# Side-chain requirements of a minibinder against a Bacteroidota phage tail protein

The binder covered a surface of a Bacteroidota phage tail protein formed largely by β-strands, where aromatic and aliphatic patches lay among polar, often acidic, side chains. All structures and effects on binding described here were computed, and none was tested experimentally.

Target sequence, possibly a single domain: MTSKRYYISLDDKIIGTTELEKADAPMGIVFGQIQFNDIIFGYDFFKKYCLENIIELADSYPEDKFISTRTIEKLKVINEKGIEIKSKGNQVSGMDGDEFEITLEGVAYPFFEEEFPHHVTAYNDQFKESE

Starting 65-residue minibinder: KRKMTKAELRKQIAKIKMAAELGYDIEEKVDFFYNLDEYYDVDEDELEEMYEELEKEIKERKRRQ

The binder's first helix supplied most of the starting interface. At one end it met target Tyr61, Asp64 and Phe66, in the middle it crossed Gln91, and at the other end it reached Arg70 and Glu105. Each variant was built on and compared with the best design so far, termed the reference.

1. R10L ranked level with the starting design and was not retained. Arg10, in the first helix, had rested against target Tyr61 and Phe66 and formed a salt bridge with Asp64. Leucine gave up that charge but might have suited the rings, although the variant could not be placed reliably.

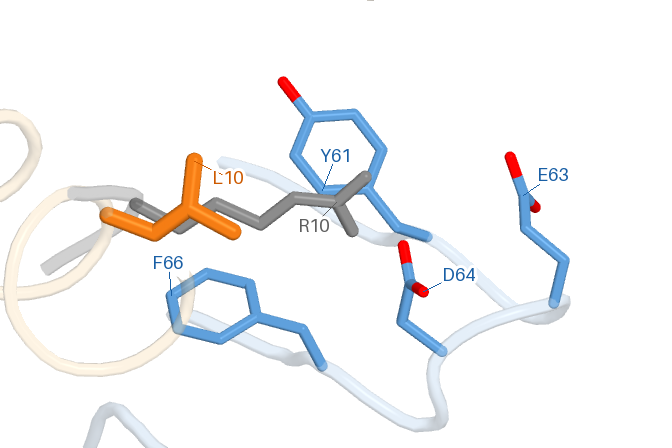
R10L near target Tyr61, Asp64 and Phe66, with the old side chain in gray, the new one in orange and target residues in blue. Dashes in these pictures mark polar contacts in a single prediction; the text counts only contacts that most of the models share.

2. K6E/K15G/Y24Q/E53P underperformed in silico. Binder Lys6 and Lys15 had paired with target Asp64 and Glu101, loop residue Tyr24 had contacted target Met27, and third-helix Glu53 had grazed target Tyr61. No dependable arrangement emerged. Lost charge pairing and helix destabilization by glycine and proline were both plausible causes.

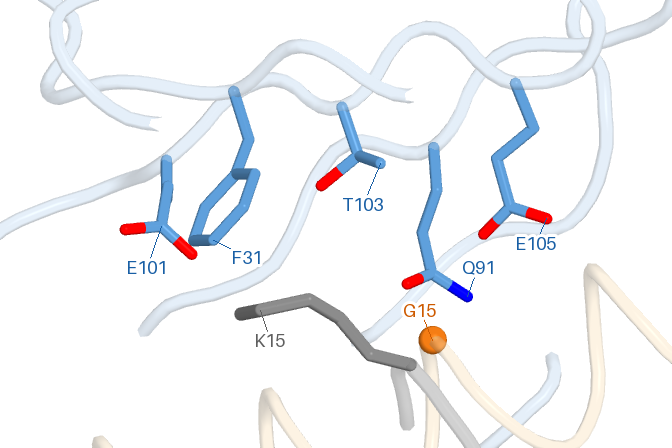
K15G near target Phe31, Gln91 and Glu101.

3. K17F was predicted to bind worse. Lys17, in the first helix, had lain against target Asp59 and formed a salt bridge with it. The phenylalanine's position was uncertain, but a nonpolar ring could not replace that ion pair, which probably explained the decline.

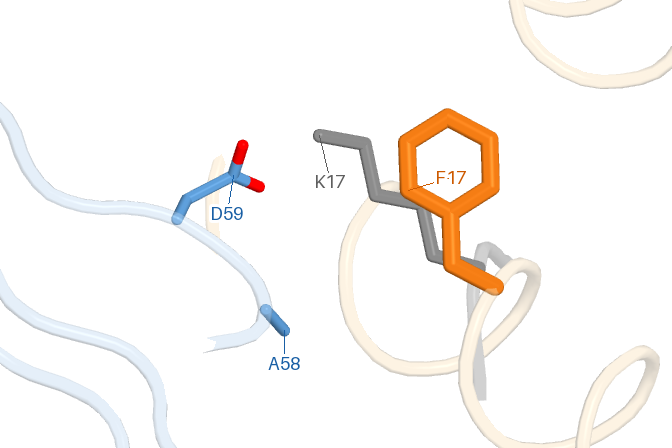
K17F beside target Ala58 and Asp59.

4. R10I/K11E ranked lower. The mutations removed the bridge from binder Arg10 to target Asp64 and replaced Lys11, which had contacted target Phe66, Ser93 and Glu101 and hydrogen-bonded to the Glu99 backbone. The new contacts were unresolved, but a glutamate may have been repelled by this acidic neighborhood.

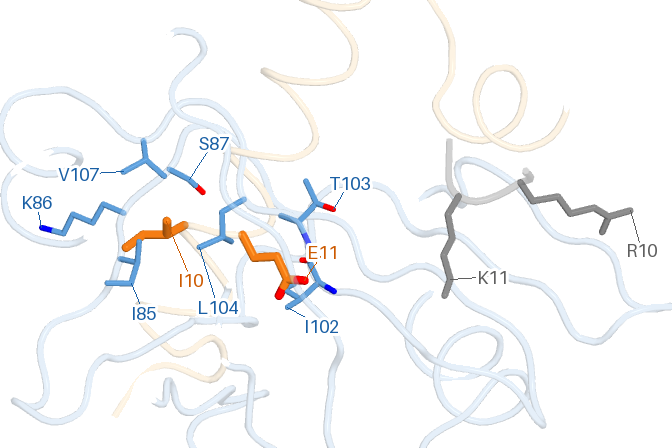
R10I/K11E overlaid on the earlier design's pose, with target Ile85, Lys86, Thr103 and Leu104.

5. A14Y/K15R/E21D/L22K was computed to be unfavorable. These first-helix positions had engaged target Gln91, Glu101, Arg70 and Lys88, respectively. Tyrosine may have crowded a close approach, aspartate shortened the reach toward Arg70, or lysine repelled Lys88, but the complex was too uncertain to tell.

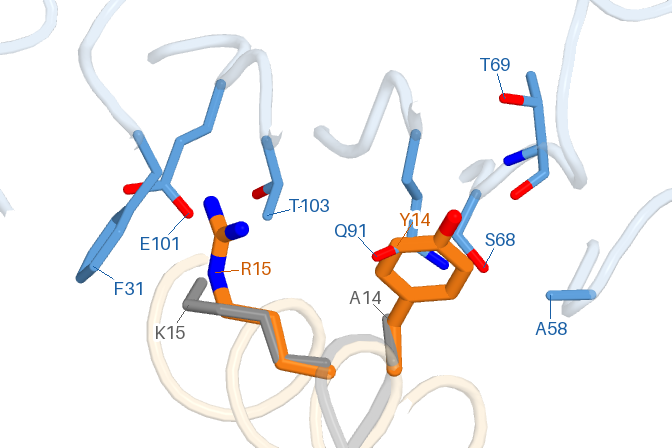
A14Y/K15R overlaid on the earlier design's pose, with target Phe31, Ser68, Gln91 and Glu101.

6. R10L/M18Q/E21Y/E46Y outperformed the starting design in silico and became the reference. Binder Gln18 kept methionine's contacts with target Gln91 and Glu105 and added a hydrogen bond to the Asn90 backbone. Leu10 stayed against target Tyr61 and Phe66, Tyr21 exchanged a salt bridge for packing against target Arg70, and third-helix Tyr46 only brushed Tyr61. The new hydrogen bond offered a plausible explanation, although its contribution was not isolated.

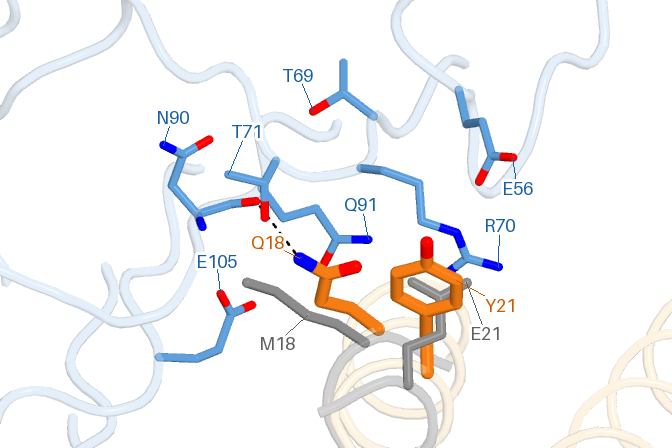
M18Q/E21Y with target Arg70, Asn90, Gln91 and Glu105.

7. Q18R/M50K ranked far lower. Binder Gln18 had bonded to the target Asn90 backbone, and third-helix Met50 had leaned on target Tyr61. Neither replacement could be located with confidence. Arginine may have been too large for the glutamine site, and lysine a poorer partner for the ring.

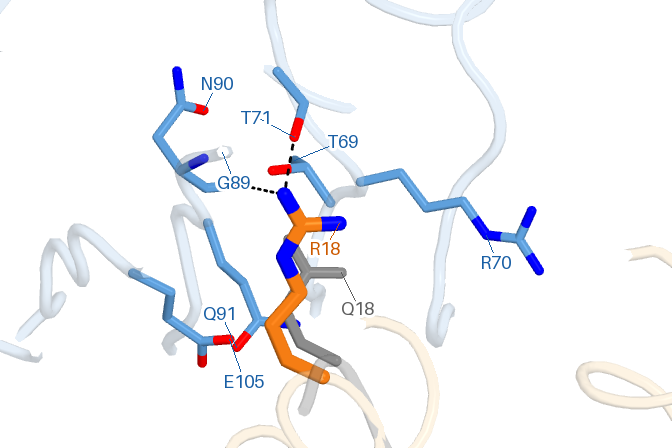
Q18R among target Arg70, Thr71, Asn90 and Gln91.

8. Y21E/Y24F was predicted to bind better, and both mutations were carried forward. In the binder loop, Phe24 lost tyrosine's hydrogen bonds to the target Met27 and Gly106 backbones but nestled against Met27, Ile29, Glu105 and Gly106, suggesting that this partly nonpolar patch did not require a hydroxyl. The restored Glu21 lay against target Arg70, though close to the like-charged Glu56. Binder Lys17 also gained a backbone hydrogen bond with Arg70.

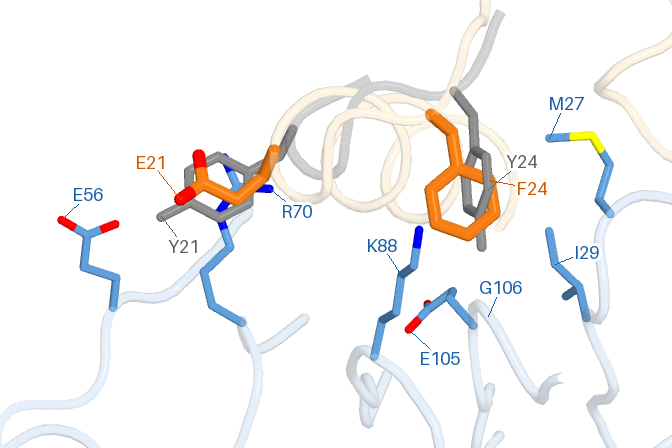
Y21E/Y24F with target Met27, Ile29, Glu56 and Arg70.

9. E21S/L22Q underperformed severely in silico. Late in the first helix, Glu21 had contacted target Arg70, and Leu22 had covered target Lys88, Gly89 and Glu105. A short serine and a polar glutamine probably eroded this packing, though no trustworthy geometry was obtained.

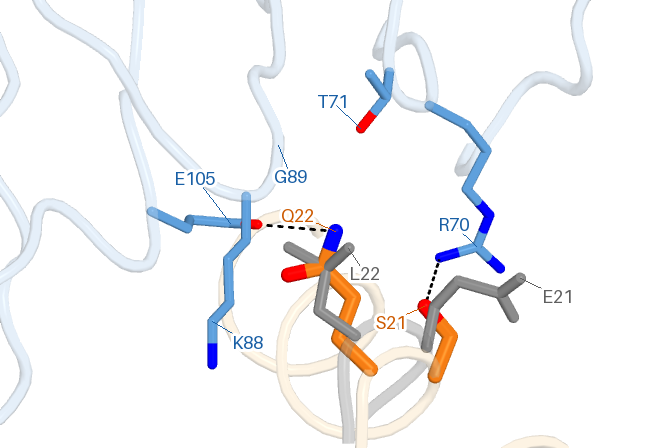
E21S/L22Q near target Arg70, Lys88, Gly89 and Glu105.

10. L10R/Q18R was computed to be strongly unfavorable. Binder Leu10 had contacted the target's Tyr61 and Phe66, while Gln18 by now hydrogen-bonded to both target Thr71 and the Asn90 backbone. The variant's placement was uncertain. Because arginine and leucine had earlier ranked alike at position 10, suspicion fell mainly on Arg18.

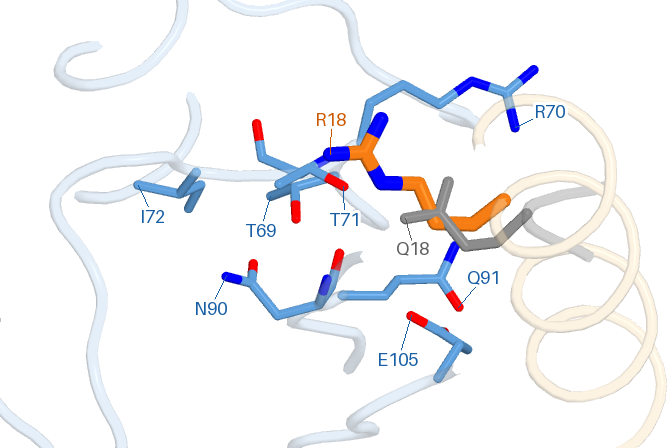
Q18R overlaid on the earlier design's pose, with target Arg70, Thr71, Asn90 and Gln91.

11. Q18N ranked lower. Binder Asn18 preserved the bond to the target Asn90 backbone and the contact with Gln91, but lost the Thr71 hydrogen bond and the packing against Arg70 and Glu105. Shorter by one methylene, the side chain apparently could not span the site.

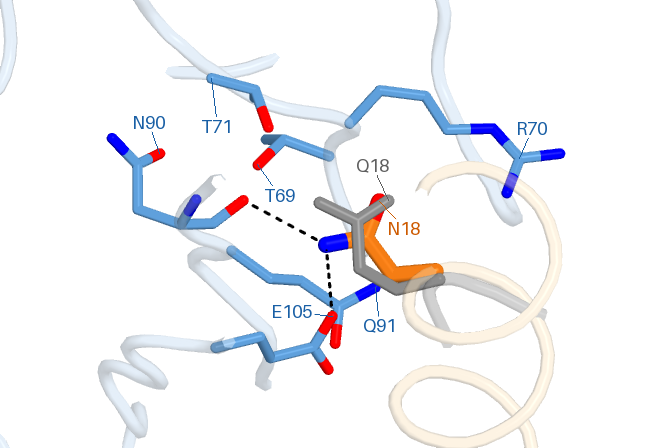
Q18N with target Arg70, Thr71, Asn90 and Glu105.

12. Y46L/M50L ranked higher and became the reference. Neither third-helix position had held a steady target contact in the preceding reference, and afterwards only Leu50 skimmed target Tyr61. Elsewhere, binder Glu53 gained a hydrogen bond to Tyr61, and Ala7 met target Asp98. The leucines may have acted indirectly, by adjusting how the helices sat together.

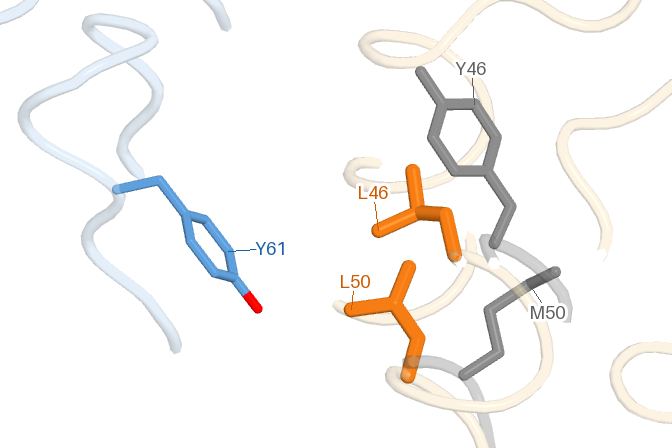
Y46L/M50L near target Tyr61, with the old binder overlaid on the new pose.

13. K11W/E21Y was predicted to bind far worse. Binder Lys11 had contacted target Phe66 and bonded to the Glu99 backbone, while Glu21 had adjoined target Arg70. The new contacts could not be assigned. Since Tyr21 had appeared in an improved variant, the bulky tryptophan was the likelier, though unproven, cause.

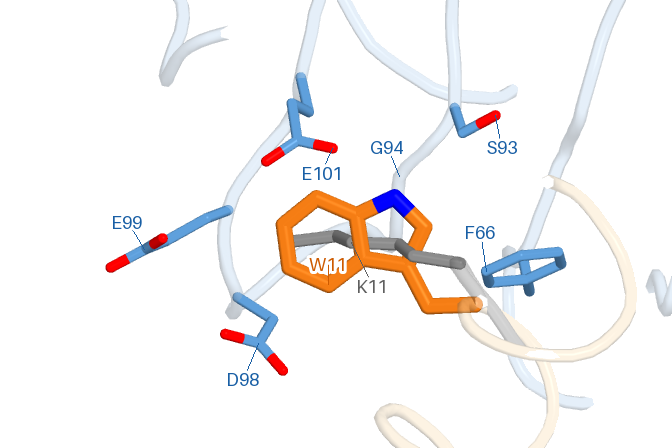
K11W near target Phe66, Ser93, Glu99 and Glu101.

14. I13A was computed to be favorable and was retained. First-helix Ile13 had made only marginal contact with target Asp59, and alanine had no steady partner. Binder Gln18 regained contact with target Glu105, and binder Arg61 no longer lay close to the like-charged target Arg70. Any benefit therefore seemed indirect.

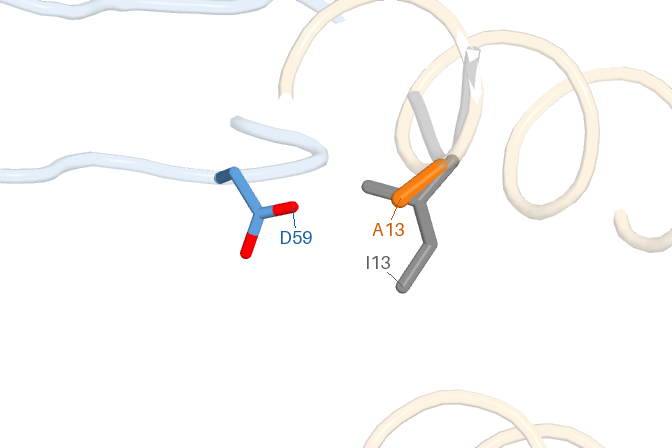
I13A beside target Asp59.

15. A19L/I26T outperformed the reference in silico and replaced it. Where first-helix Ala19 had lacked a steady contact, leucine reached target Ile29 and Glu105, plausibly extending the nonpolar packing near binder Phe24. Loop position 26 had no stable target contact before or after, although a contribution from threonine could not be excluded.

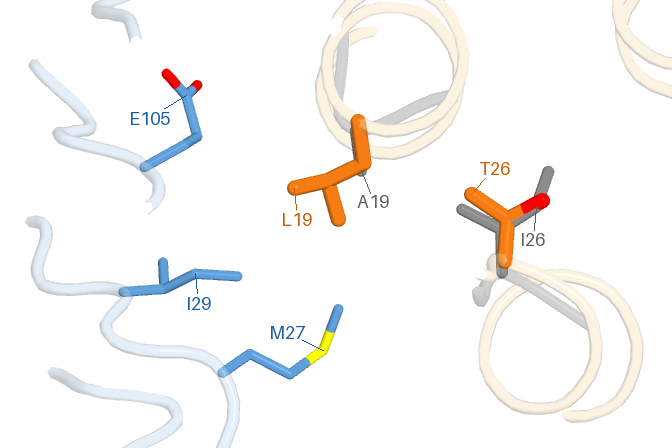
A19L/I26T with target Met27, Ile29 and Glu105.

16. Q12A/Q18N ranked far lower. Neither residue at first-helix position 12 engaged the target steadily. Binder Asn18 hydrogen-bonded to target Glu105 and the Asn90 backbone but no longer to Thr71. That loss echoed Q18N alone, though the contacts did not explain the larger decline.

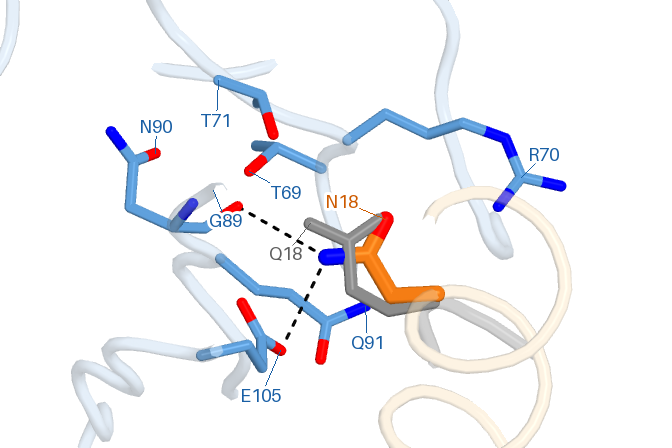
Q18N among target Thr71, Asn90, Gln91 and Glu105.

17. Q18N/E49K underperformed by a wide margin in silico. Binder Asn18 bonded to target Glu105 but lost the hydrogen bonds to Thr71 and Asn90, while binder Phe24 withdrew from target Lys88 and Glu105. Third-helix position 49 had no steady contact with either charge. The shortened amide was again the probable liability, with the charge reversal possibly adding to it.

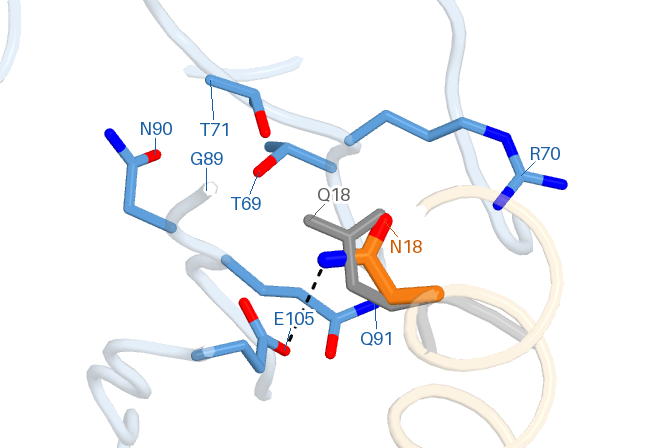
Q18N near target Thr71, Gly89, Asn90 and Glu105.

The best design overall was variant 15, which carried R10L/I13A/M18Q/A19L/Y24F/I26T/E46L/M50L relative to the start. It ranked far higher than the starting design, and its interface was predicted with confidence.

Final sequence: KRKMTKAELLKQAAKIKQLAELGFDTEEKVDFFYNLDEYYDVDEDLLEELYEELEKEIKERKRRQ

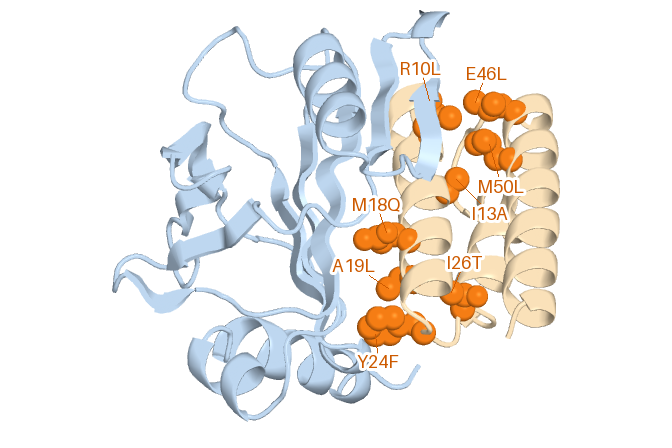
The final complex, with the target in pale blue, the binder in pale orange and side chains that differ from the start as orange spheres.

Taken together, the predictions favored an interface carried by the binder's first helix, with a central Gln18 long enough to hydrogen-bond to both target Thr71 and the Asn90 backbone. Lysines suited the acidic surface: binder positions 6, 15 and 17 paired with target Asp64, Glu101 and Asp59, and position 11 bonded to the Glu99 backbone. Binder Glu21 and Glu57 flanked target Arg70. Nonpolar side chains completed the fit, with Leu10 against target Tyr61 and Phe66, Leu19, Leu22 and Phe24 over the region around target Met27, Ile29 and Glu105, and small alanines at positions 13 and 14.

The predictions disfavored asparagine at position 18 and phenylalanine at position 17. On the weaker evidence of combined mutations, they also argued against arginine at 18, acidic or bulky aromatic residues at 11, polar residues at 22, and glycine or proline within the helices.